# Nanobody substitutions against a deazaflavin-dependent oxidoreductase

The target is a deazaflavin-dependent oxidoreductase of the nitroreductase family, from Pseudomonadota, and the sequence used may be one domain of it. Its site combines helical and loop segments, where acidic and basic side chains lie among histidine, tryptophan and proline rings. The binder is a nanobody (VHH), numbered sequentially along its chain. All structures and outcomes here are model predictions, untested by experiment.

Target sequence: MIFLLRSPLHGLWSDSLMLITFKGRKSGKNFTTPVRYIQTDGTVRCFTGSENQWWRNLRGGANVVLRIRGKDRPYKAVAIDTNPEEVKKWLAYYLELFPQDAAYHDIKLNKDKAPLEGDLERASHEAIAVVADLPGGSHGDDD

Starting nanobody: EVQLVESGGGVVQPGGSLRLSCVASRITLGAVRVAWYRQTPGNQRDWLATILTNGGTYYADSVKGRFTVSRDNAKNTVYLQMNSLRPEDTALYYCRDLNYGYWGQGTLVTVSS

A model of the two together, with the target as the first chain:
């Protein structure tokens, strides 16, 4: 996966995957992992289970490099663990786009491919949302 | 080494109450999300309640109105107050740190006449 996302053939695999590169807190070394993402108004979001340790490097915010559609750009990313209603909103939207990922969150889908509400509520507390924005307020703040 | 230790389980009659405690060492419970789960034999653990670092609380429908989660940061302790207990609440109860994934070993609650 990582090899193909770094190649000029990246568009042949999926526009829904990115590479996130971050510095490990213990070692200081760079680590890279593939993850499915959504992007709205310049903000990139992805979700992971708390058992995956990579998000811990982002709890207080961190500079990361995101490789999206074959291009590396710096972002400021933070792991969100204090707003389950926002996590629920964006996780629900994410699963509308990628219902195949419901199983990673132990979410059952009904016959209409919508998440069962109780599973979605639980998952919003267990999942870690990672939210990334471009540094320096790319929105042109006039101050 | 991080430890979470549940206590306060026991035998209680239907309609009774118990208060469970989750005491932590080598992790600050006020700095993490903490949740309670329960497990019956042959089943996976069911989520019951969560308390966030900002004090916000959330409950599964099966326990809403009967169970209350709270935290005492001075004692590094999270509580589960269980009221109006039913036989179906009989289970092994666990606390979990949702930021690092540590589990306690569990405390048994038995609701029977």
């Amino acid at each position: 996966m990582i090899f193909l996302l770094r190649s000029p053939l990246h568009g042949l695999w999926s526009d829904s995957l990115m590479l996130i590169t971050f510095k490990g807190r213990k070692s200081g070394k760079n680590f890279t992992t593939p993850v499915r993402y959504i992007q709205t108004d310049g903000t990139v979001r992805c979700f992971t289970g708390s058992e995956n340790q990579w998000w811990r490097n982002l709890r207080g915010g961190a500079n990361v490099v995101l490789r999206i559609r074959g291009k590396d750009r710096p972002y400021k990313a933070v792991a969100i663990d204090t707003n389950p209603e926002e996590v629920k909103k964006w996780l629900a939207y994410y699963l509308e786009l990628f219902p195949q990922d419901a199983a990673y969150h132990d979410i059952k889908l009904n016959k209409d491919k919508a998440p069962l509400e109780g599973d979605l509520e639980r998952a919003s507390h267990e999942a870690i949302a990672v939210v990334a924005d471009l540094p320096g307020g790319s929105h042109g703040d006039d101050d | 080494e991080v430890q979470l230790v549940e206590s306060g389980g026991g035998v209680v009659q239907p309609g009774g109450s118990l208060r469970l405690s989750c005491v932590a060492s080598r992790i600050t419970l006020g700095a993490v999300r903490v949740a309670w789960y329960r497990q019956t034999p042959g089943n996976q653990r069911d989520w019951l309640a969560t308390i966030l670092t900002n004090g916000g609380t959330y409950y599964a429908d099966s326990v809403k109105g009967r169970f209350t989660v709270s935290r005492d940061n001075a004692k590094n302790t999270v509580y589960l107050q269980m009221n109006s207990l039913r036989p179906e609440d009989t289970a092994l109860y666990y606390c979990r740190d949702l930021n690092y994934g540590y589990w306690g070993q569990g405390t048994l609650v038995t609701v029977s006449s």

At the start, binder R33, T50, L52 and Y58 gather around target D81, T82, P84, E85 and H125. Binder N99 and Y100 reach target W55 and R56, and N99 also bonds to D81. From the framework, binder Y37 hydrogen-bonds to target E126, while W47 lies against target R122 and H125. Each variant is built on and compared with the template, the best design so far.

## R33S/T50F

Computed against the template, R33S/T50F is negative for binding. Binder R33 in CDR1 rests against target D81 and hydrogen-bonds to the H125 backbone, while T50 in CDR2 lies against H125. Serine may be too short for the first job and phenylalanine too bulky for the second, but the variant has no reliable pose to check this against. The starting design remains the template.

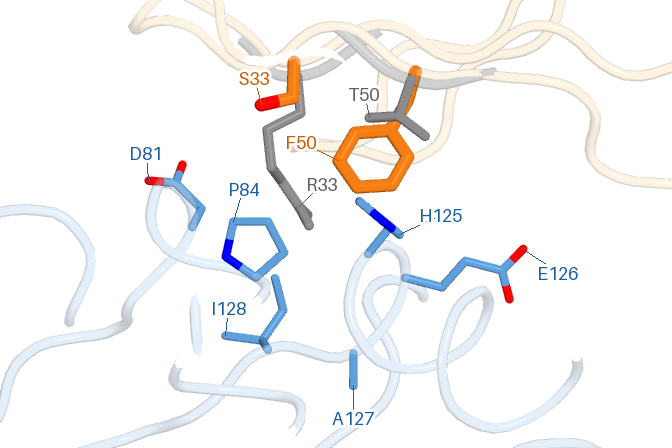
R33S/T50F overlaid on the template's pose near target D81, H125 and E126, with old side chains gray, new ones orange and target residues blue. These views use one predicted model apiece and draw its polar contacts as dashes; the text counts only contacts that most of the models share.

## T53N/R96V/L98V

The binder bearing T53N/R96V/L98V is predicted to stick less well than the template. Binder T53 in CDR2 only grazes target T82. In CDR3, L98 brushes target S50 and H125, and R96 has no steady partner. These sparse contacts do not explain the loss, and the variant cannot be placed with confidence. It is set aside.

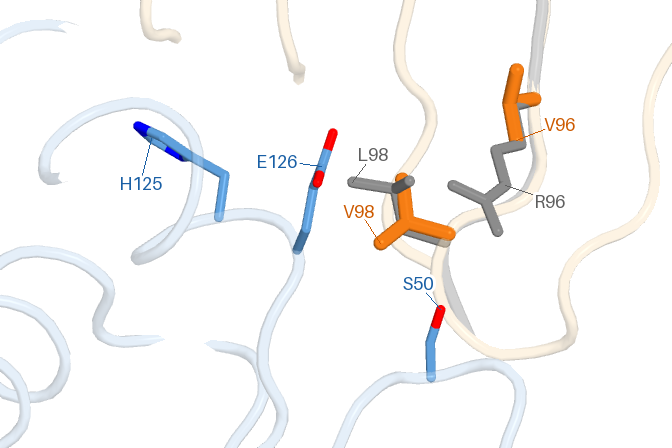
L98V and R96V overlaid on the template's pose, with target S50, H125 and E126.

## T53N/N99H

For T53N/N99H, the modelled consequence for complex formation is a loss, so the template stays. Binder N99 in CDR3 lies against target W55 and hydrogen-bonds to D81. Histidine places its hydrogen-bonding atoms differently and might miss that partner. No dependable pose emerges, however, and T53N could also contribute.

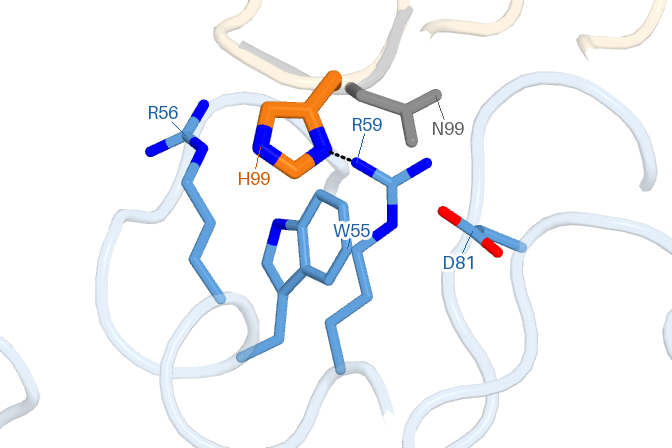
N99H beside target W55, R56, R59 and D81.

## R33K/L98K

After R33K/L98K, the predicted interface is plausibly less stable, and the pair is dropped. Lysine preserves the positive charge of binder R33 near target D81. At binder position 98, it introduces a charge where leucine lightly meets target S50 and H125, which could be costly if buried. The variant's placement is uncertain, and the two effects cannot be separated.

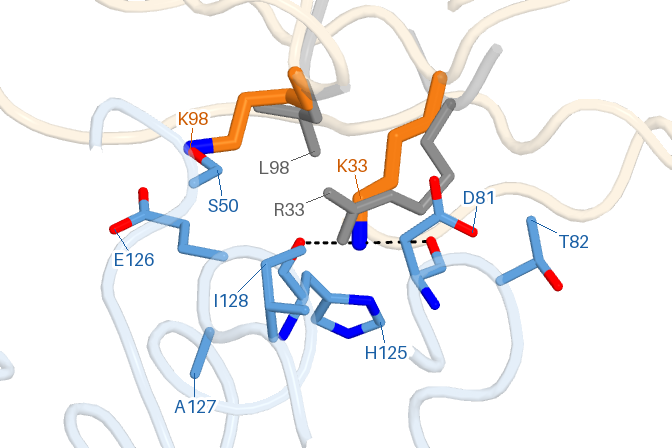
R33K/L98K with target S50, D81, H125 and E126.

## T50L/G101Y

Against the template, T50L/G101Y loses on predicted affinity and is not kept. Binder T50 sits against target H125, and leucine adds bulk there while removing a hydroxyl. Binder G101 in CDR3 has no regular contact, but a tyrosine could crowd the loop or restrict its backbone. Both explanations are tentative without a trustworthy pose.

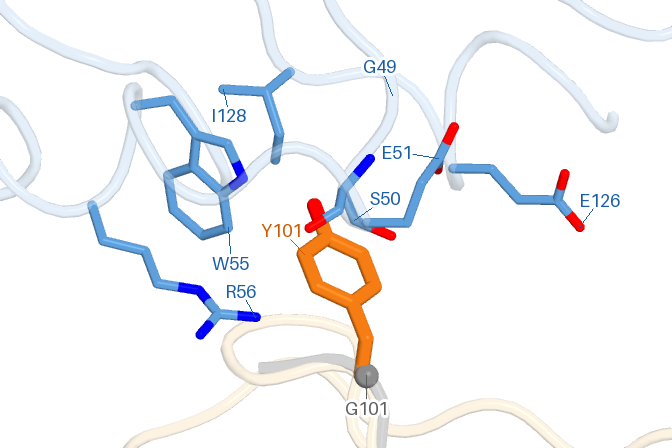
G101Y overlaid on the template's pose, near target S50, E51, W55 and R56.

## L52M/Y58L/Y100F

L52M/Y58L/Y100F is computed to be unfavorable for binding, leaving the template unchanged. In CDR2, binder L52 covers target T82 and P84, and Y58 spans P84, E85 and H125. In CDR3, Y100 leans on target R56. The replacements are all hydrophobic, but they remove two hydroxyls and the ring at position 58. The model finds no firm pose to show which change matters.

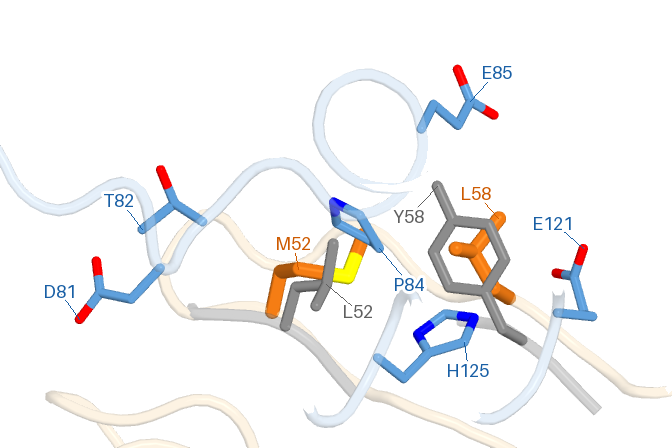
Y58L and L52M with target T82, P84, E85 and H125.

## R33G/Y58I

With R33G/Y58I, the binder is expected to hold the target less well, and the template stands. Glycine removes the side chain that reaches target D81 and the H125 backbone. Isoleucine lacks the flat face that binder Y58 presents to target P84 and H125. Either could account for the result, and the new arrangement is unresolved.

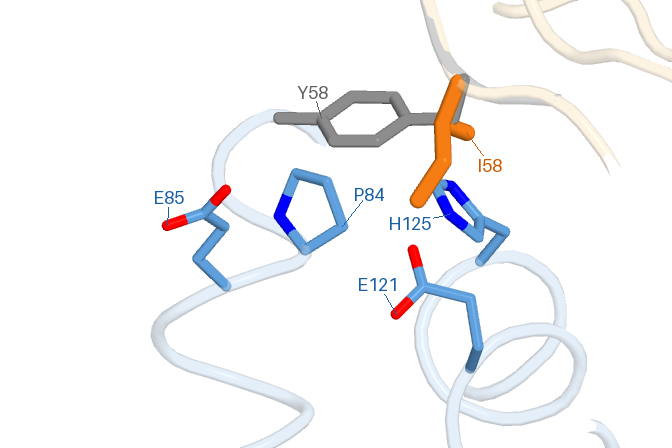
Y58I overlaid on the template's pose, with target P84, E85, E121 and H125.

## L98M/Y100S

The predicted effect of L98M/Y100S on complex formation is a loss, and neither substitution is retained. Methionine puts a more flexible chain at binder position 98, near target S50 and H125. Serine gives up the ring that binder Y100 lays against target R56. Lost packing is a possible cause, though no convincing pose supports it.

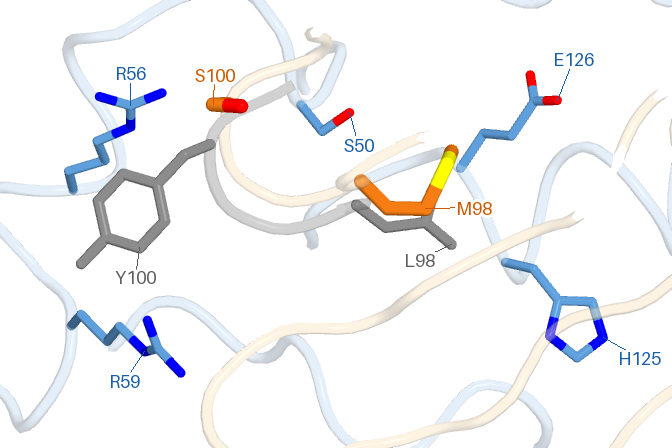
L98M/Y100S with target S50, R56, R59 and H125.

## T53I/Y58Q/G101I

The modelled interface after T53I/Y58Q/G101I is plausibly less stable than the template's, so the variant is discarded. Binder T53 and G101 contribute little direct contact, whereas Y58 covers target P84, E85 and H125. A flexible, polar glutamine may cover that surface poorly. The added isoleucines could also interfere, and the pose is too uncertain to tell.

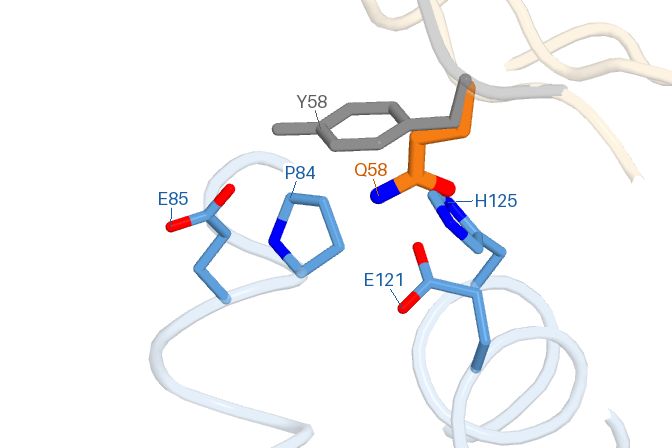
Y58Q overlaid on the template's pose, beside target P84, E85 and H125.

## L52N/Y58S/Y100Q

On predicted affinity, L52N/Y58S/Y100Q loses to the template, which is still the starting design. Polar side chains replace binder L52 and Y58 around target P84, and Y100 beside target R56. Proline's ring offers no hydrogen-bonding partner, so asparagine and serine probably suit it poorly. Again, the model cannot settle on a pose.

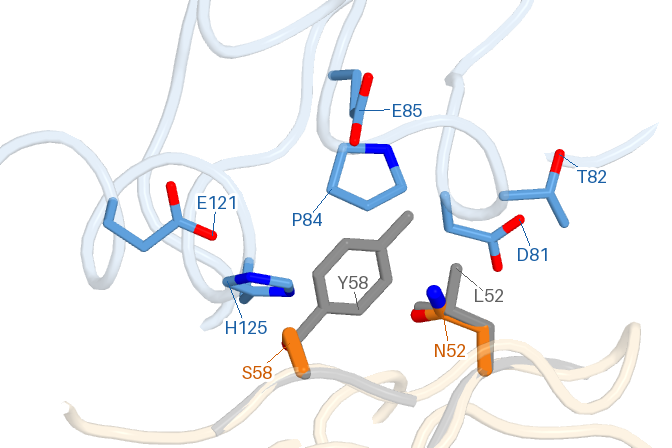
Y58S and L52N overlaid on the template's pose, with target T82, P84, E85 and H125.

## R33K/L52Y/N99Y

Computed against the template, R33K/L52Y/N99Y is strongly positive for binding and becomes the new template. Binder Y52 keeps leucine's contacts with target T82 and P84, extends to D81 and H125, and hydrogen-bonds to H125. Binder Y99 gives up asparagine's bond to target D81 but lies against both W55 and R59. K33 keeps the bond to the target H125 backbone while losing the packing against D81, and binder L98 settles against H125.

Tyrosine plausibly suits this mixed surface because it offers both a broad ring and a hydroxyl. No substitution is isolated, although R33K is evidently compatible with a predicted gain despite its earlier pairing with L98K.

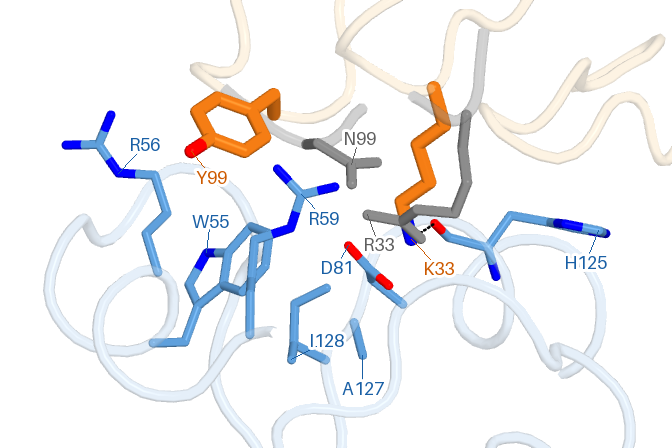
N99Y and R33K with target W55, R56, R59, D81 and H125.

## Y59I/Y100D

The binder bearing Y59I/Y100D is predicted to stick better than the template, and replaces it. Where binder Y100 simply rested on target R56, D100 forms a salt bridge with it and hydrogen-bonds to target Q53. In CDR2, binder position 59 goes from no steady contact to grazing target E121. Binder Y99 loses its packing against target R59. The charge pairing is an appealing explanation, but Y59I may share the credit.

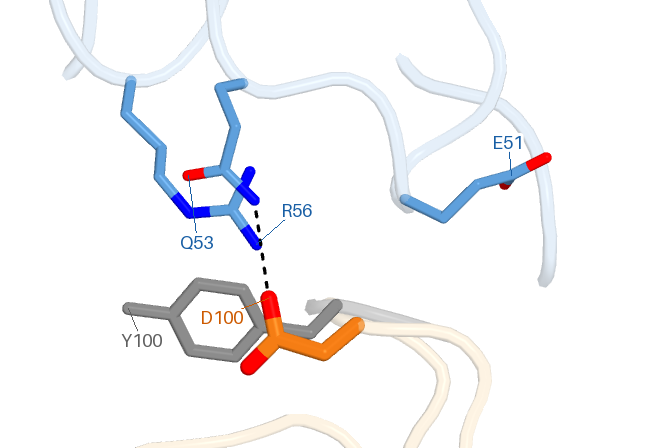
Y100D with target E51, Q53 and R56.

## A31D/G56S

For modelled complex formation, A31D/G56S makes essentially no difference, and the template is retained. Neither binder position 31 in CDR1 nor 56 in CDR2 holds a steady contact before or after. Elsewhere, binder Y58 gains packing and a hydrogen bond with target E85, while binder Y37 and N54 lose contact with target R122 and T82, respectively. These shifts may cancel out.

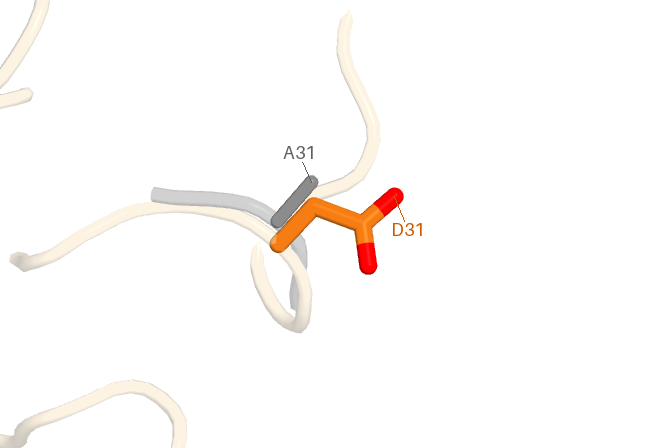
A31D, with no target residue close enough to be drawn.

## Y52M/L98I

After Y52M/L98I, the predicted interface is plausibly far less stable, and the pair is rejected. Binder M52 touches only target P84, giving up tyrosine's contacts with D81, T82 and H125, including the hydrogen bond. Binder I98 keeps its backbone bond to target S50 but shifts its side-chain contact from H125 to E126.

Binder K33 gains a bond to the target D81 backbone and Y99 regains target R59, without making up the difference. Both substitutions withdraw contact from H125, which suggests that enclosing this histidine matters.

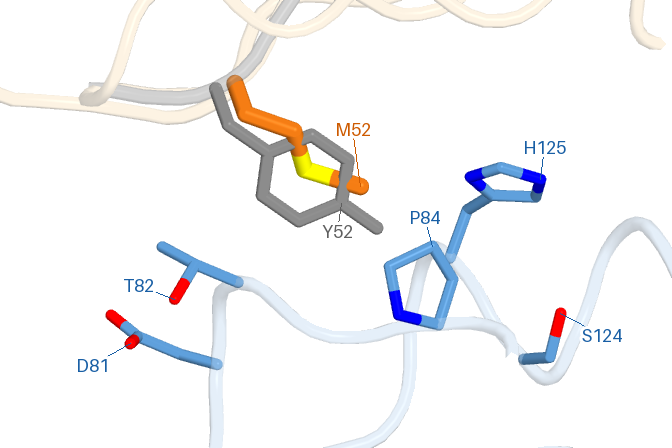
Y52M with target D81, T82, P84 and H125.

## D100T/G101S

Against the template, D100T/G101S wins on predicted affinity and is carried forward. Binder T100 gives up the salt bridge to target R56 and the bond to Q53, and only skims E51. S101 skims target E51 much as glycine did. The gains appear elsewhere: binder K33 forms a salt bridge with target D81, and Y99 hydrogen-bonds to target R59.

The small polar pair may let CDR3 seat better, or removing the aspartate may ease repulsion from target E51. In either case, the R56 salt bridge appears dispensable.

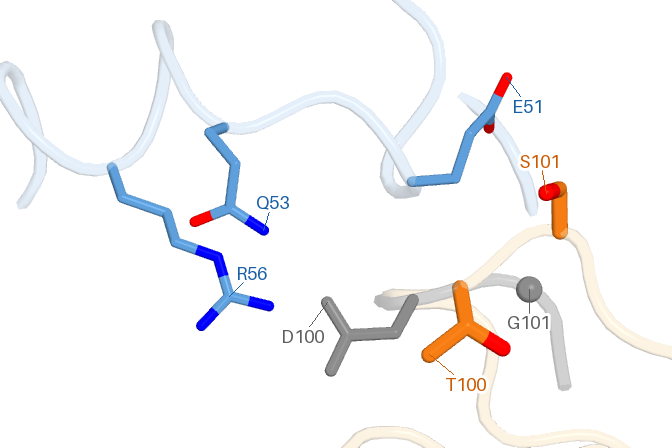
D100T/G101S with target E51, Q53 and R56.

## Y52L/Y99N

Y52L/Y99N, which restores two starting residues, is computed to be strongly negative for binding, so the template stays. Binder L52 reaches only target P84. In the template, Y99 lies against target S50, W55, R56 and D81 and hydrogen-bonds to R59 and D81, whereas N99 has only packing and a backbone hydrogen bond with R56.

Binder K33 also loses its salt bridge to target D81, and Y37 its contact with target R122. The result supports the tyrosines as a pair without showing which contributes more.

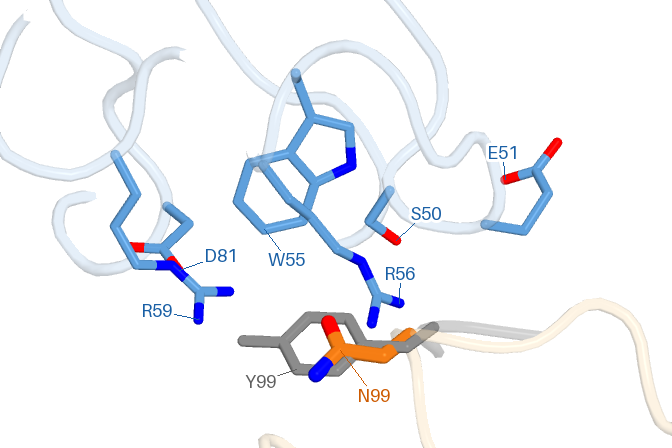
Y99N with target S50, W55, R56, R59 and D81.

## N54M/L98K/Y99R

The binder bearing N54M/L98K/Y99R is predicted to stick far less well than the template, and is not adopted. Binder N54 in CDR2 rests against target T82, while L98 lies against target H125 and bonds through its backbone to S50 and E51. Arginine at binder position 99 removes the tyrosine ring and brings positive charge toward target R56 and R59, and K98 adds another charge nearby. Repulsion and lost packing are plausible causes, but no reliable pose is available to confirm them.

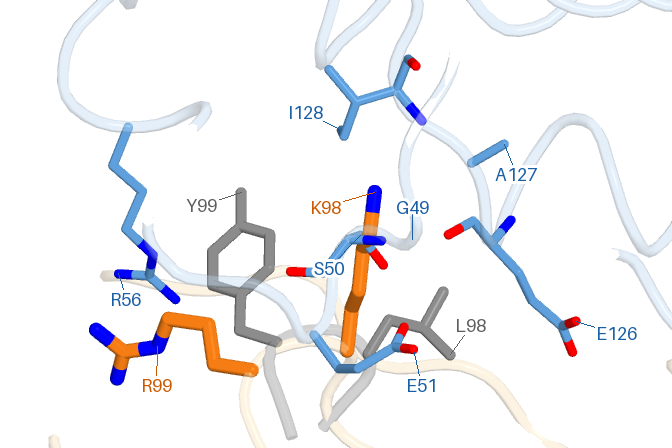
Y99R and L98K overlaid on the template's pose, with target S50, E51, R56 and E126.

## The resulting design

The best design carries R33K/L52Y/Y59I/N99Y/Y100T/G101S. Its predicted binding is far better than the starting nanobody's, and its interface is modelled with confidence.

Final nanobody: EVQLVESGGGVVQPGGSLRLSCVASRITLGAVKVAWYRQTPGNQRDWLATIYTNGGTYIADSVKGRFTVSRDNAKNTVYLQMNSLRPEDTALYYCRDLYTSYWGQGTLVTVSS

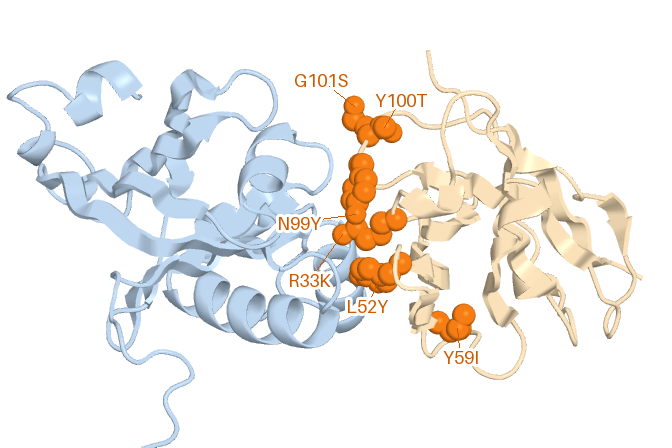
The whole final complex, with the target pale blue, the binder pale orange and side chains that differ from the start as orange spheres.

## What the target wants from a binder

The predictions favor tyrosines at binder positions 52 and 99. Y52 covers target D81, T82, P84 and H125, while Y99 spans S50, W55, R56 and D81, and both add hydrogen bonds. Target H125 is a hub, also met by binder W47, T50, Y58 and L98. The models favor keeping a small hydroxyl-bearing residue at 50, an aromatic ring at 58 and leucine at 98.

Around this core, the favored design pairs binder K33 with target D81, and binder R96 and Y37 with target E126. Framework Q44 hydrogen-bonds to target K108. Binder D61 sits near the like-charged target E121, a possible liability left unexplored. Threonine and serine do best at binder positions 100 and 101, and the substitutions tried at 31 and 56 are neutral together.

The predictions argue against replacing Y52, Y58 or Y99 with nonaromatic residues, shortening position 33 to serine or glycine, adding bulk at 50 or 101, and placing positive charge at 98 or 99. Every variant changes several residues, so these preferences are inferred from combinations.